User: The target is a bacterial competence-damaged protein, or possibly one domain of it.
Its sequence: MACSSRSLDHLPSPEEAAGFLVRRLAGQGRTIATAESCTGGLIAESLTRIPGSSSVFGYGWVTYANEAKHDLLGVPWDILNEFGAVSEQTVCAMASGARLRADADFAVAVSGIAGPDGGSPGKPVGTVWIAWVRRDGSVHAERLLHPLPRQEFRAMVASYALMSPFLDV
My starting minibinder: MESFEEVADRLMRELEEAEREDPESIEADSPLFTLMAKLRYAILVLLEESDENDPEVRRAIRRLARMLREARREYRERMRRRQ

Predicted starting complex, target first:
């Protein structure tokens, strides 16, 4: 029997998704770190809106430039040069770097092209890679292509990133 | 309110319609993305609002997770075709 206490007519906002994540992690005694490019800090901001978030969230990085990804999170230059900032390899390295540096149980990273400019044939505007990692070395990464106006895109990415695939295990 | 099966059926119909109208359009994948996101959200709602140790709740979560894996598999295939 599926739960019917909430409407599924709309996807959760970043704040709603953050609420589920914070409450779940707090109940588990677990922590998460964030690494953001295209969302500009919106994931971390959404988490910190939630009362009690300091017990589960202590570290977030905004690595908007490639140099920041390398210098702050240890993303190798050869990955950035070969695959670009918006790639599975880069976002997985971002997430792994954040988890390690925060000594967190989980991390989530996002890197994408919010537009209206910046797209290319292989990575059009609306492309985003999202990676979730956990302490045991498990990695889950997803590529989405879902163009929206820039601010709606950023909110969609933040909400999706906050709906971690590691919470239902 | 729609049941989750009704939501899934509606989104699959929208996917089919979008593909007929413009099979090369990025927008044709929008119902599949929406389904993936709603499945993930439905699991979170069940985990929070139900006793996750209740066998009936566990069965519902397993069903939704299976649907989500299938939707993700189809989405990855469509993304591969667009490269």
């Amino acid at each position: 029997m599926a739960c019917s206490s909430r409407s599924l007519d709309h996807l959760p906002s970043p704040e709603e998704a953050a609420g589920f994540l914070v409450r779940r992690l707090a109940g588990q005694g677990r922590t998460i770190a964030t690494a953001e490019s295209c969302t500009g800090g919106l994931i971390a901001e959404s988490l910190t809106r939630i009362p009690g978030s300091s017990s589960v969230f202590g570290y977030g990085w905004v690595t908007y430039a490639n140099e920041a990804k390398h210098d702050l999170l240890g993303v190798p230059w050869d990955i950035l040069n070969e695959f670009g900032a918006v790639s599975e390899q880069t976002v997985c390295a971002m997430a792994s770097g954040a988890r390690l540096r925060a000594d967190a149980d989980f991390a989530v990273a996002v890197s994408g092209i919010a537009g209206p400019d910046g797209g290319s044939p292989g990575k059009p505007v609306g492309t985003v890679w999202i990676a979730w990692v956990r302490r045991d070395g498990s990695v889950h990464a997803e590529r989405l292509l879902h163009p929206l106006p820039r601010q709606e895109f950023r909110a969609m990415v933040a909400s999706y990133a906050l709906m971690s695939p590691f919470l239902d295990v | 309110m729609e049941s989750f099966e009704e939501v899934a059926d509606r989104l699959m119909r929208e996917l089919e319609e979008a593909e007929r109208e413009d099979p090369e359009s990025i927008e044709a994948d929008s119902p599949l993305f929406t389904l993936m996101a709603k499945l993930r959200y439905a699991i979170l709602v069940l985990l929070e609002e139900s006793d996750e140790n209740d066998p009936e709740v566990r069965r519902a979560i397993r069903r939704l997770a299976r649907m989500l894996r299938e939707a993700r598999r189809e989405y990855r295939e469509r993304m591969r075709r667009r490269q």
What is the site like?

Model: It spans target helices bearing Phe20, Arg23, Arg24 and Tyr160, a strand including Glu142 to Leu145, and nearby loops. The binder meets it mainly with its second helix. All structures and binding changes here come from a model assessing predicted interfaces, not from measurement.

User: The first candidate makes the binder substitutions Phe33Ala, Arg40Tyr and Tyr75Phe. Phe33 rests on target Leu144, His146, Met156 and Tyr160, Arg40 salt-bridges target Glu142, and Tyr75 hydrogen-bonds to target Leu145's backbone. How well does it bind?

Model: Far less well than the start, by prediction. No reliable placement emerges. Losing a large ring, a charge and a hydroxyl together may remove too much support.

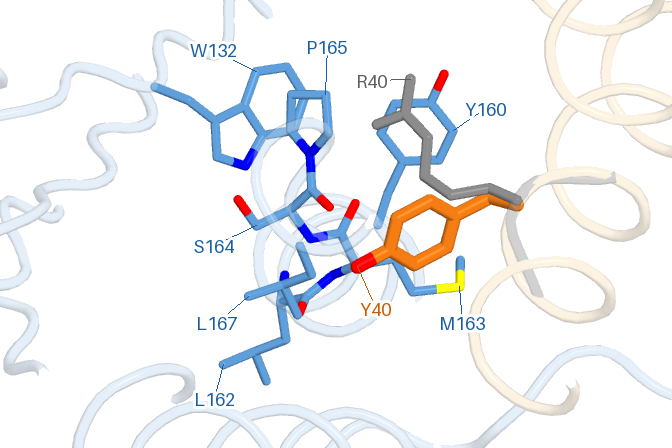
Arg40Tyr overlaid on the earlier pose near target Tyr160 and Met163, with the old side chain gray, the new orange and target residues blue. Dashes in these pictures mark polar contacts in a single prediction; only those that persist from model to model count as bonds in the text.

User: Are Ala37Trp, Arg40Leu and Glu48Tyr an upgrade? Ala37 sits against target Leu11 and Tyr160, while Arg40 and Glu48 pair with target Glu142 and Arg23.

Model: No, a large predicted downgrade. The model cannot settle on a pose. Neither replacement at 40 or 48 can form a salt bridge, and tryptophan may overfill alanine's space.

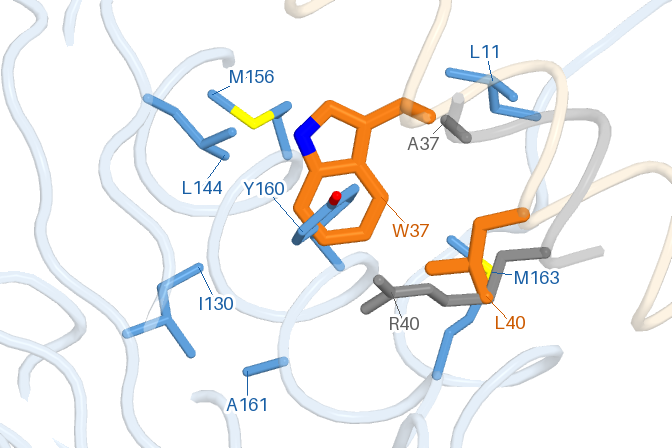
Arg40Leu and Ala37Trp overlaid on the earlier pose near target Leu11, Tyr160 and Met163.

User: Would you expect Ala37Pro, Lys38Phe and Tyr75Asn to destabilise the complex? Ala37 touches target Leu11, Lys38 bonds to the target backbone at Leu8 and Asp9, and Tyr75 leans on target Leu144.

Model: Yes, it is predicted to be greatly destabilised. The binding position becomes uncertain. Proline may kink the main contact helix, and phenylalanine cannot supply lysine's hydrogen bonds.

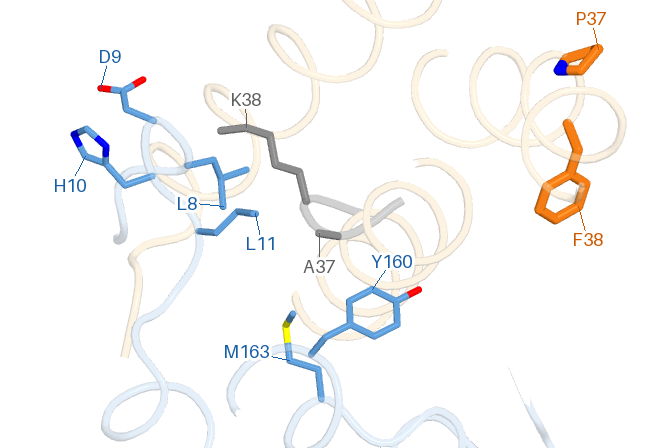
Lys38Phe and Ala37Pro overlaid on the earlier pose near target Leu8, Asp9 and Leu11.

User: How is binding after Phe33Thr, Leu44Ile and Glu49Lys? Phe33 covers the target's Leu144 patch, Leu44 meets target Phe20 and Met163, and Glu49 pairs with target Arg6.

Model: Probably about as good as before, the model says, so the start stays. In a shifted pose, Thr33 keeps Leu144 and its backbone bonds to target Tyr160, Ile44 keeps both partners, and Lys49 has no steady contact. A new salt bridge from binder Asp29 to target Arg143 may offset the losses.

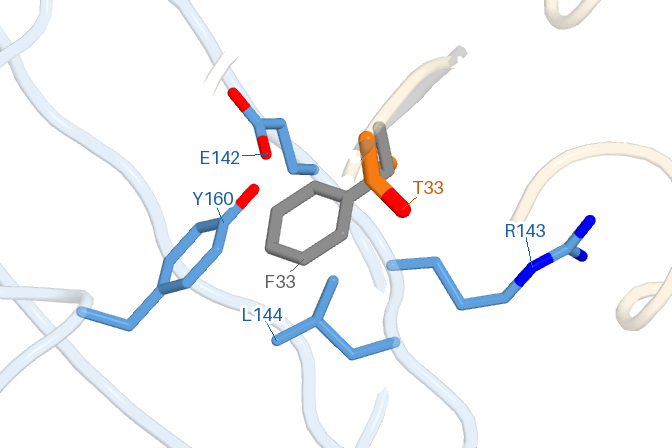
Phe33Thr near target Leu144 and Tyr160, with the old binder overlaid on the new pose.

User: Are Val45Tyr, Glu49Asn and Tyr75Phe an upgrade? Val45 touches target Arg6 and Phe20, Glu49 bonds to target Ser5 and Arg6, and Tyr75 to target Leu145's backbone.

Model: No, they are computed to be a steep downgrade. There is no trustworthy pose. Since Glu49 proved replaceable, crowding at 45 or the missing hydroxyl at 75 seems likelier to matter.

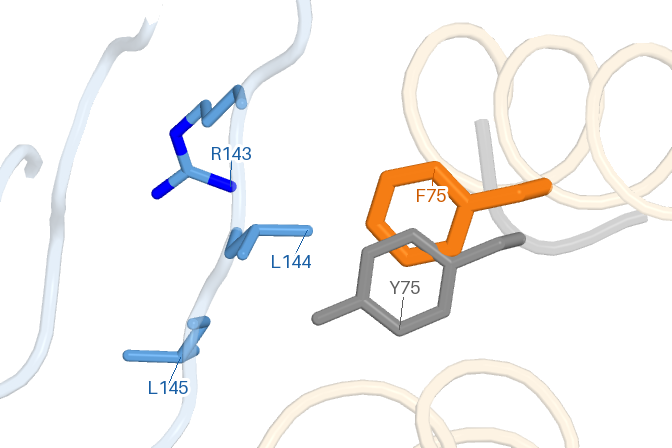
Tyr75Phe beside target Arg143, Leu144 and Leu145.

User: Would Ala37Glu, Val45Ala and Glu52Gln destabilise the complex? Ala37 adjoins target Leu11 and Tyr160, Val45 meets target Phe20, and Glu52 salt-bridges target Arg24.

Model: Yes, severely, according to the prediction. It yields no dependable arrangement. Possible causes are a charge among nonpolar neighbours, less cover for Phe20 and the lost salt bridge.

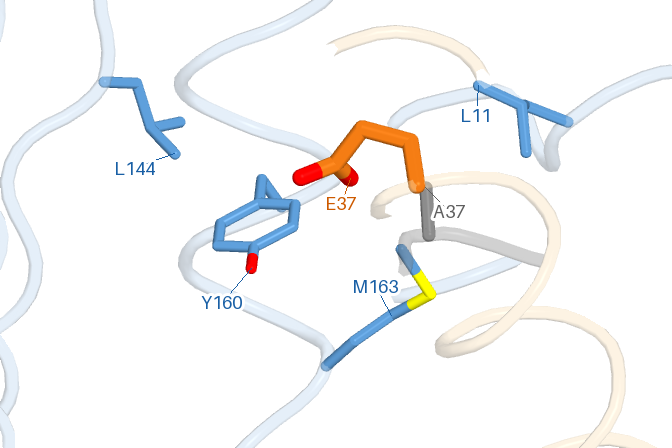
Ala37Glu overlaid on the earlier pose near target Leu11, Tyr160 and Met163.

User: How well does it bind with Met1Val, Ala18Leu and Ser30His? Met1 touches target Ser7, Ala18 has no steady partner, and Ser30 grazes target His146.

Model: Probably better than before, by prediction, making this the best design so far. His30 lies against His146, while Val1 and Leu18 make no lasting target contact. Binder Glu2 also leaves the like-charged target Asp9. Added packing or reduced repulsion could help, but neither is isolated.

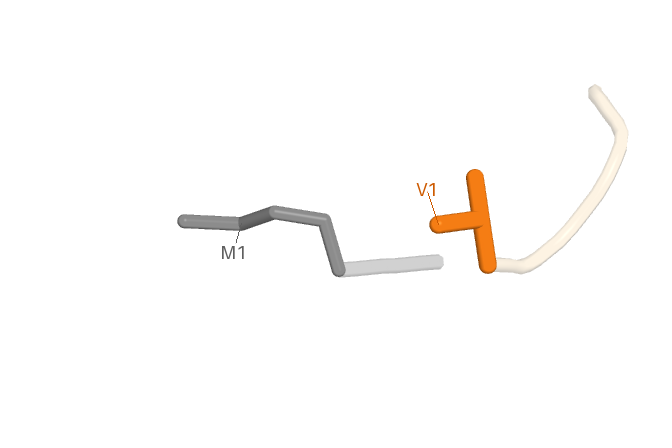
Met1Val, with the old binder overlaid on the new pose and no target residue close enough to draw.

User: Building on that, are Arg62Glu, Ala65Lys and Arg72Val an upgrade? Arg62 and Ala65 have no steady target contact, and Arg72 salt-bridges target Glu142.

Model: Yes, a predicted upgrade, and this becomes the best design so far. Lys65 forms a salt bridge with target Asp168, and binder Arg76 bonds to target Ala141's backbone. These gains may outweigh Glu62's like charge near Asp168 and the bridge lost by Val72, which still touches Glu142.

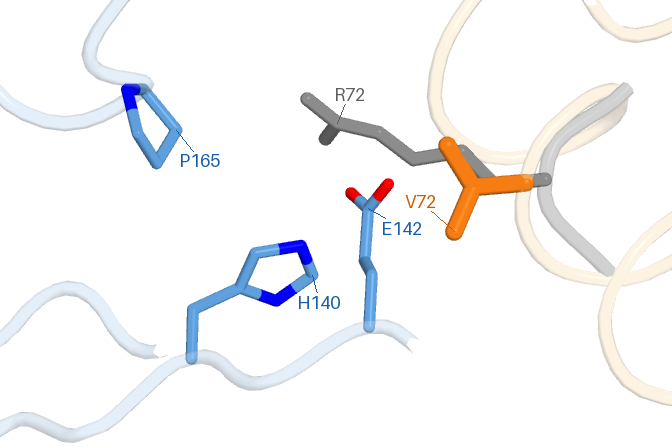
Arg72Val near target His140, Glu142 and Pro165.

User: Would Val1Met, His30Ser and Met79Phe destabilise that complex? Val1 has no steady partner, His30 rests on target His146, and Met79 on target Leu145.

Model: No, predicted stability stays about the same, so the best design so far stands. Met1 touches target Cys3 and Ser4, Ser30 hydrogen-bonds to His146, and Phe79 meets target Arg143. Histidine at 30 therefore looks optional.

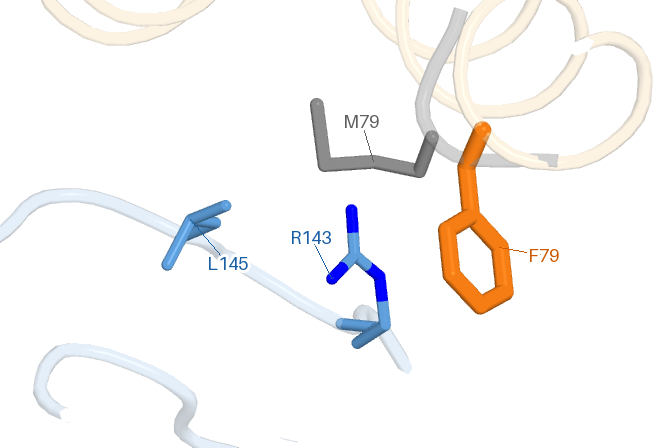
Met79Phe beside target Arg143 and Leu145.

User: How does the best design so far bind after Val45Tyr, Leu47Gln and Arg76Ile? Val45 contacts target Phe20, Leu47 lies along target Arg24 and Asp168, and Arg76 bonds to target Ala141's backbone.

Model: Much less well than before, in the model. No convincing pose appears. Tyrosine may again be too bulky at 45, and isoleucine cannot replace arginine's hydrogen bond.

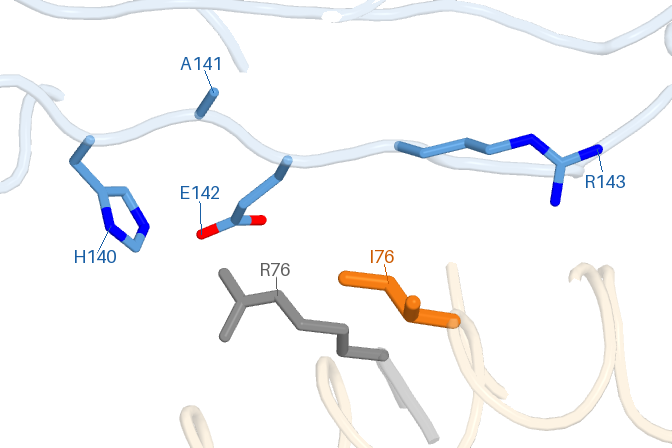
Arg76Ile overlaid on the earlier pose near target Ala141, Glu142 and Arg143.

User: Are Phe33Asn, Glu52Arg and Gln83Asn an upgrade? Phe33 covers the target's Leu144 patch, Glu52 pairs with target Arg24, and Gln83 brushes target Arg143.

Model: No, a predicted downgrade. The pose moves, Asn33 bonds to target Glu142 but leaves His146 and Met156, and Asn83 has no steady partner. Arg52 puts positive charge beside Arg24, plausibly turning attraction into repulsion.

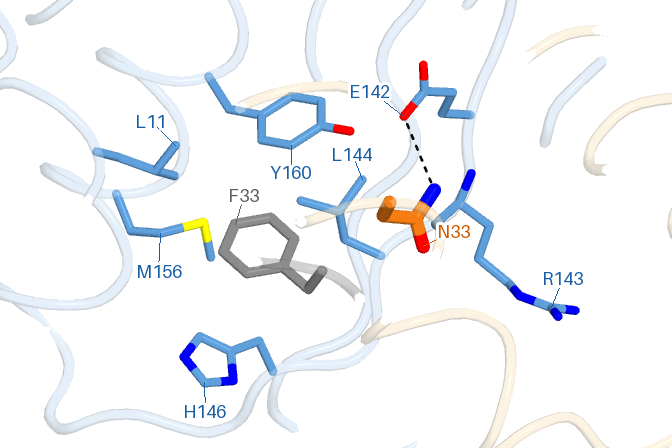
Phe33Asn near target Glu142, Leu144 and Tyr160.

User: Would Phe33Ile, Tyr75Thr and Met79Ser destabilise the complex? Phe33 reaches target Met156 and Tyr160, Tyr75 holds target Leu144 and Leu145, and Met79 also touches Leu145.

Model: Yes, the predicted loss is large. The binder shifts, Ile33 keeps only Leu144 and His146, Thr75 just skims target Arg143, and Ser79 bonds to that arginine. The shorter side chains at 75 and 79 probably loosen the hold on the strand.

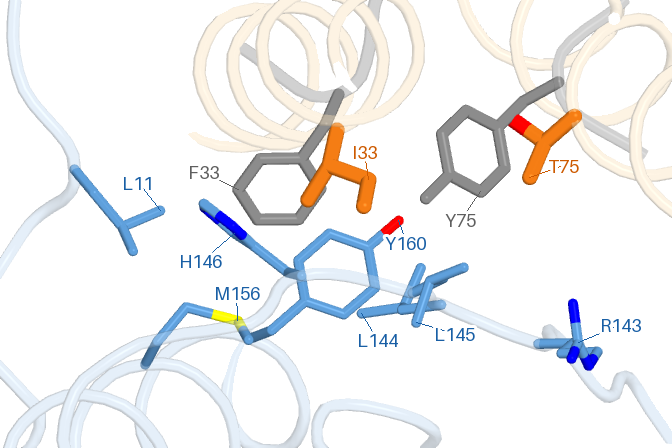
Phe33Ile and Tyr75Thr near target Arg143, Leu144, Leu145 and His146.

User: How is binding after Arg40Glu, Glu48Gln and Lys65Arg? These positions currently pair with target Glu142, Arg23 and Asp168, respectively.

Model: It is expected to be far weaker. The model cannot place the binder with confidence. Glu40 would probably repel Glu142 and Gln48 lacks the charge for Arg23, whereas Arg65 at least stays positive.

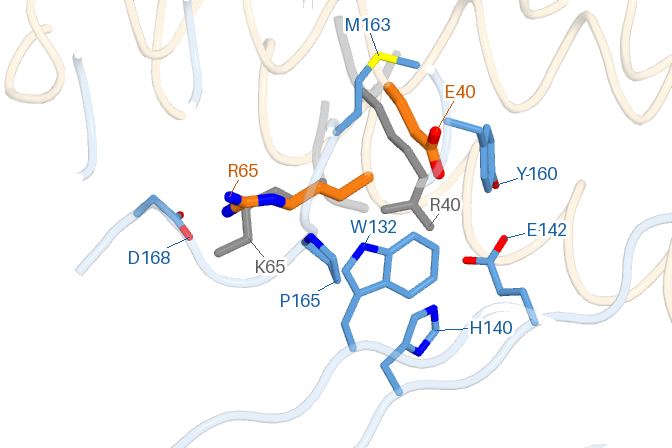
Arg40Glu and Lys65Arg overlaid on the earlier pose near target Glu142, Tyr160 and Asp168.

User: Are Leu44Met, Tyr75Arg and Met79Ile an upgrade? Leu44 sits on target Phe20 and Met163, Tyr75 on target Leu144 and Leu145, and Met79 on Leu145.

Model: No, a major downgrade by prediction. The pose changes, though Met44 keeps both partners. Ile79 moves to target Arg143, and Arg75 brings like charge near it. That repulsion and the lost tyrosine contacts are plausible causes.

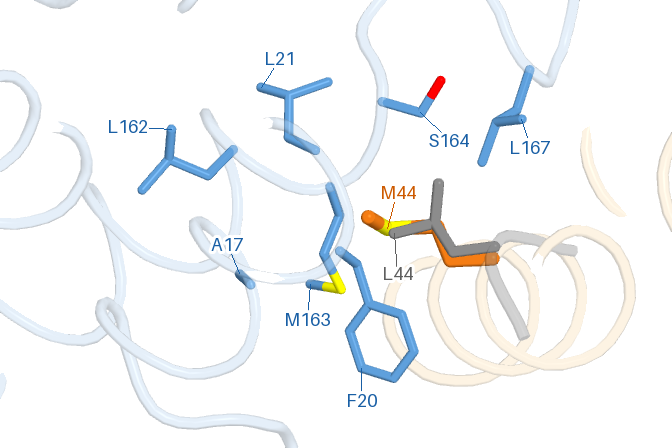
Leu44Met near target Phe20, Leu21 and Met163.

User: Would His30Glu, Lys38Phe and Arg40Lys destabilise the complex? His30 touches target His146, Lys38 bonds to target Leu8's backbone, and Arg40 to target Glu142, Tyr160 and Met163's backbone.

Model: Yes, the model expects a less stable complex. In an altered pose, Glu30 bonds to His146 and Phe38 has no steady partner. Lys40 keeps the salt bridge but loses the hydrogen bonds to Tyr160 and Met163, suggesting that arginine's branched tip offers more than charge.

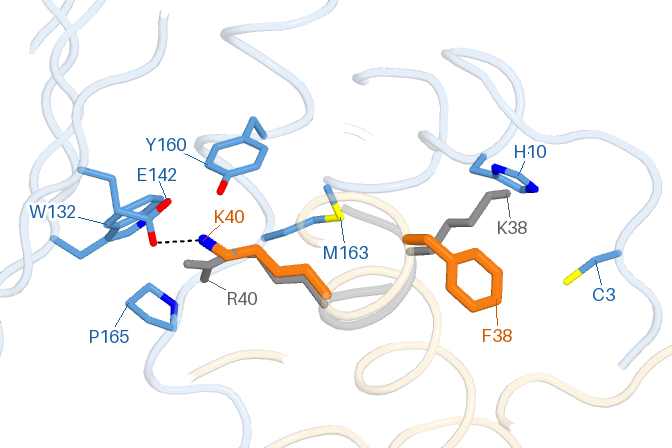
Arg40Lys and Lys38Phe near target His10, Glu142, Tyr160 and Met163.

User: Which design is best overall, and what does this target want?

Model: The best predicted binder carries Met1Val, Ala18Leu, Ser30His, Arg62Glu, Ala65Lys and Arg72Val, and its interface is modelled confidently.
Its sequence: VESFEEVADRLMRELEELEREDPESIEADHPLFTLMAKLRYAILVLLEESDENDPEVRRAIERLKRMLREAVREYRERMRRRQ

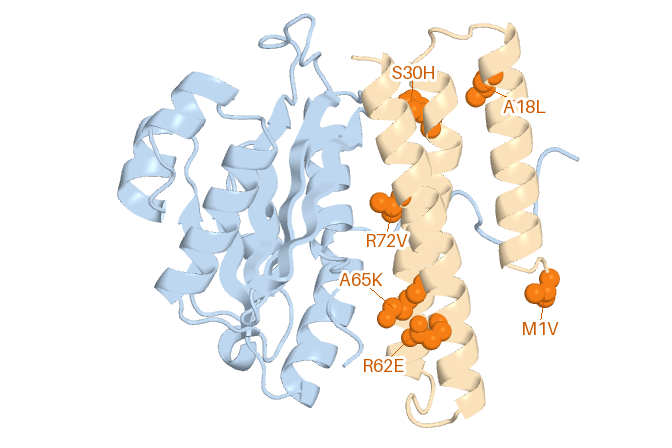
The whole final complex, with the target pale blue, the binder pale orange and side chains that differ from the start as orange spheres.

Model: Substitutions always come in groups, so each preference is an inference. The predictions favor binder Arg40 against target Glu142, Tyr160 and Met163, and binder Tyr75 against target Leu144 and Leu145's backbone. Every candidate replacing either fares worse.

They also favor a small binder residue at 37 beside target Leu11, lysine at 38 for the target backbone, and nonpolar binder Tyr41, Leu44 and Val45 around target Phe20. Binder Phe33 suits the target's Leu144 patch, though threonine is tolerated in one combination. Around these, binder Glu48, Glu52 and Lys65 complement target Arg23, Arg24 and Asp168.

The predictions argue against bulk at binder 37 or 45, proline or charge at 37, and charge reversal at 40 or 52.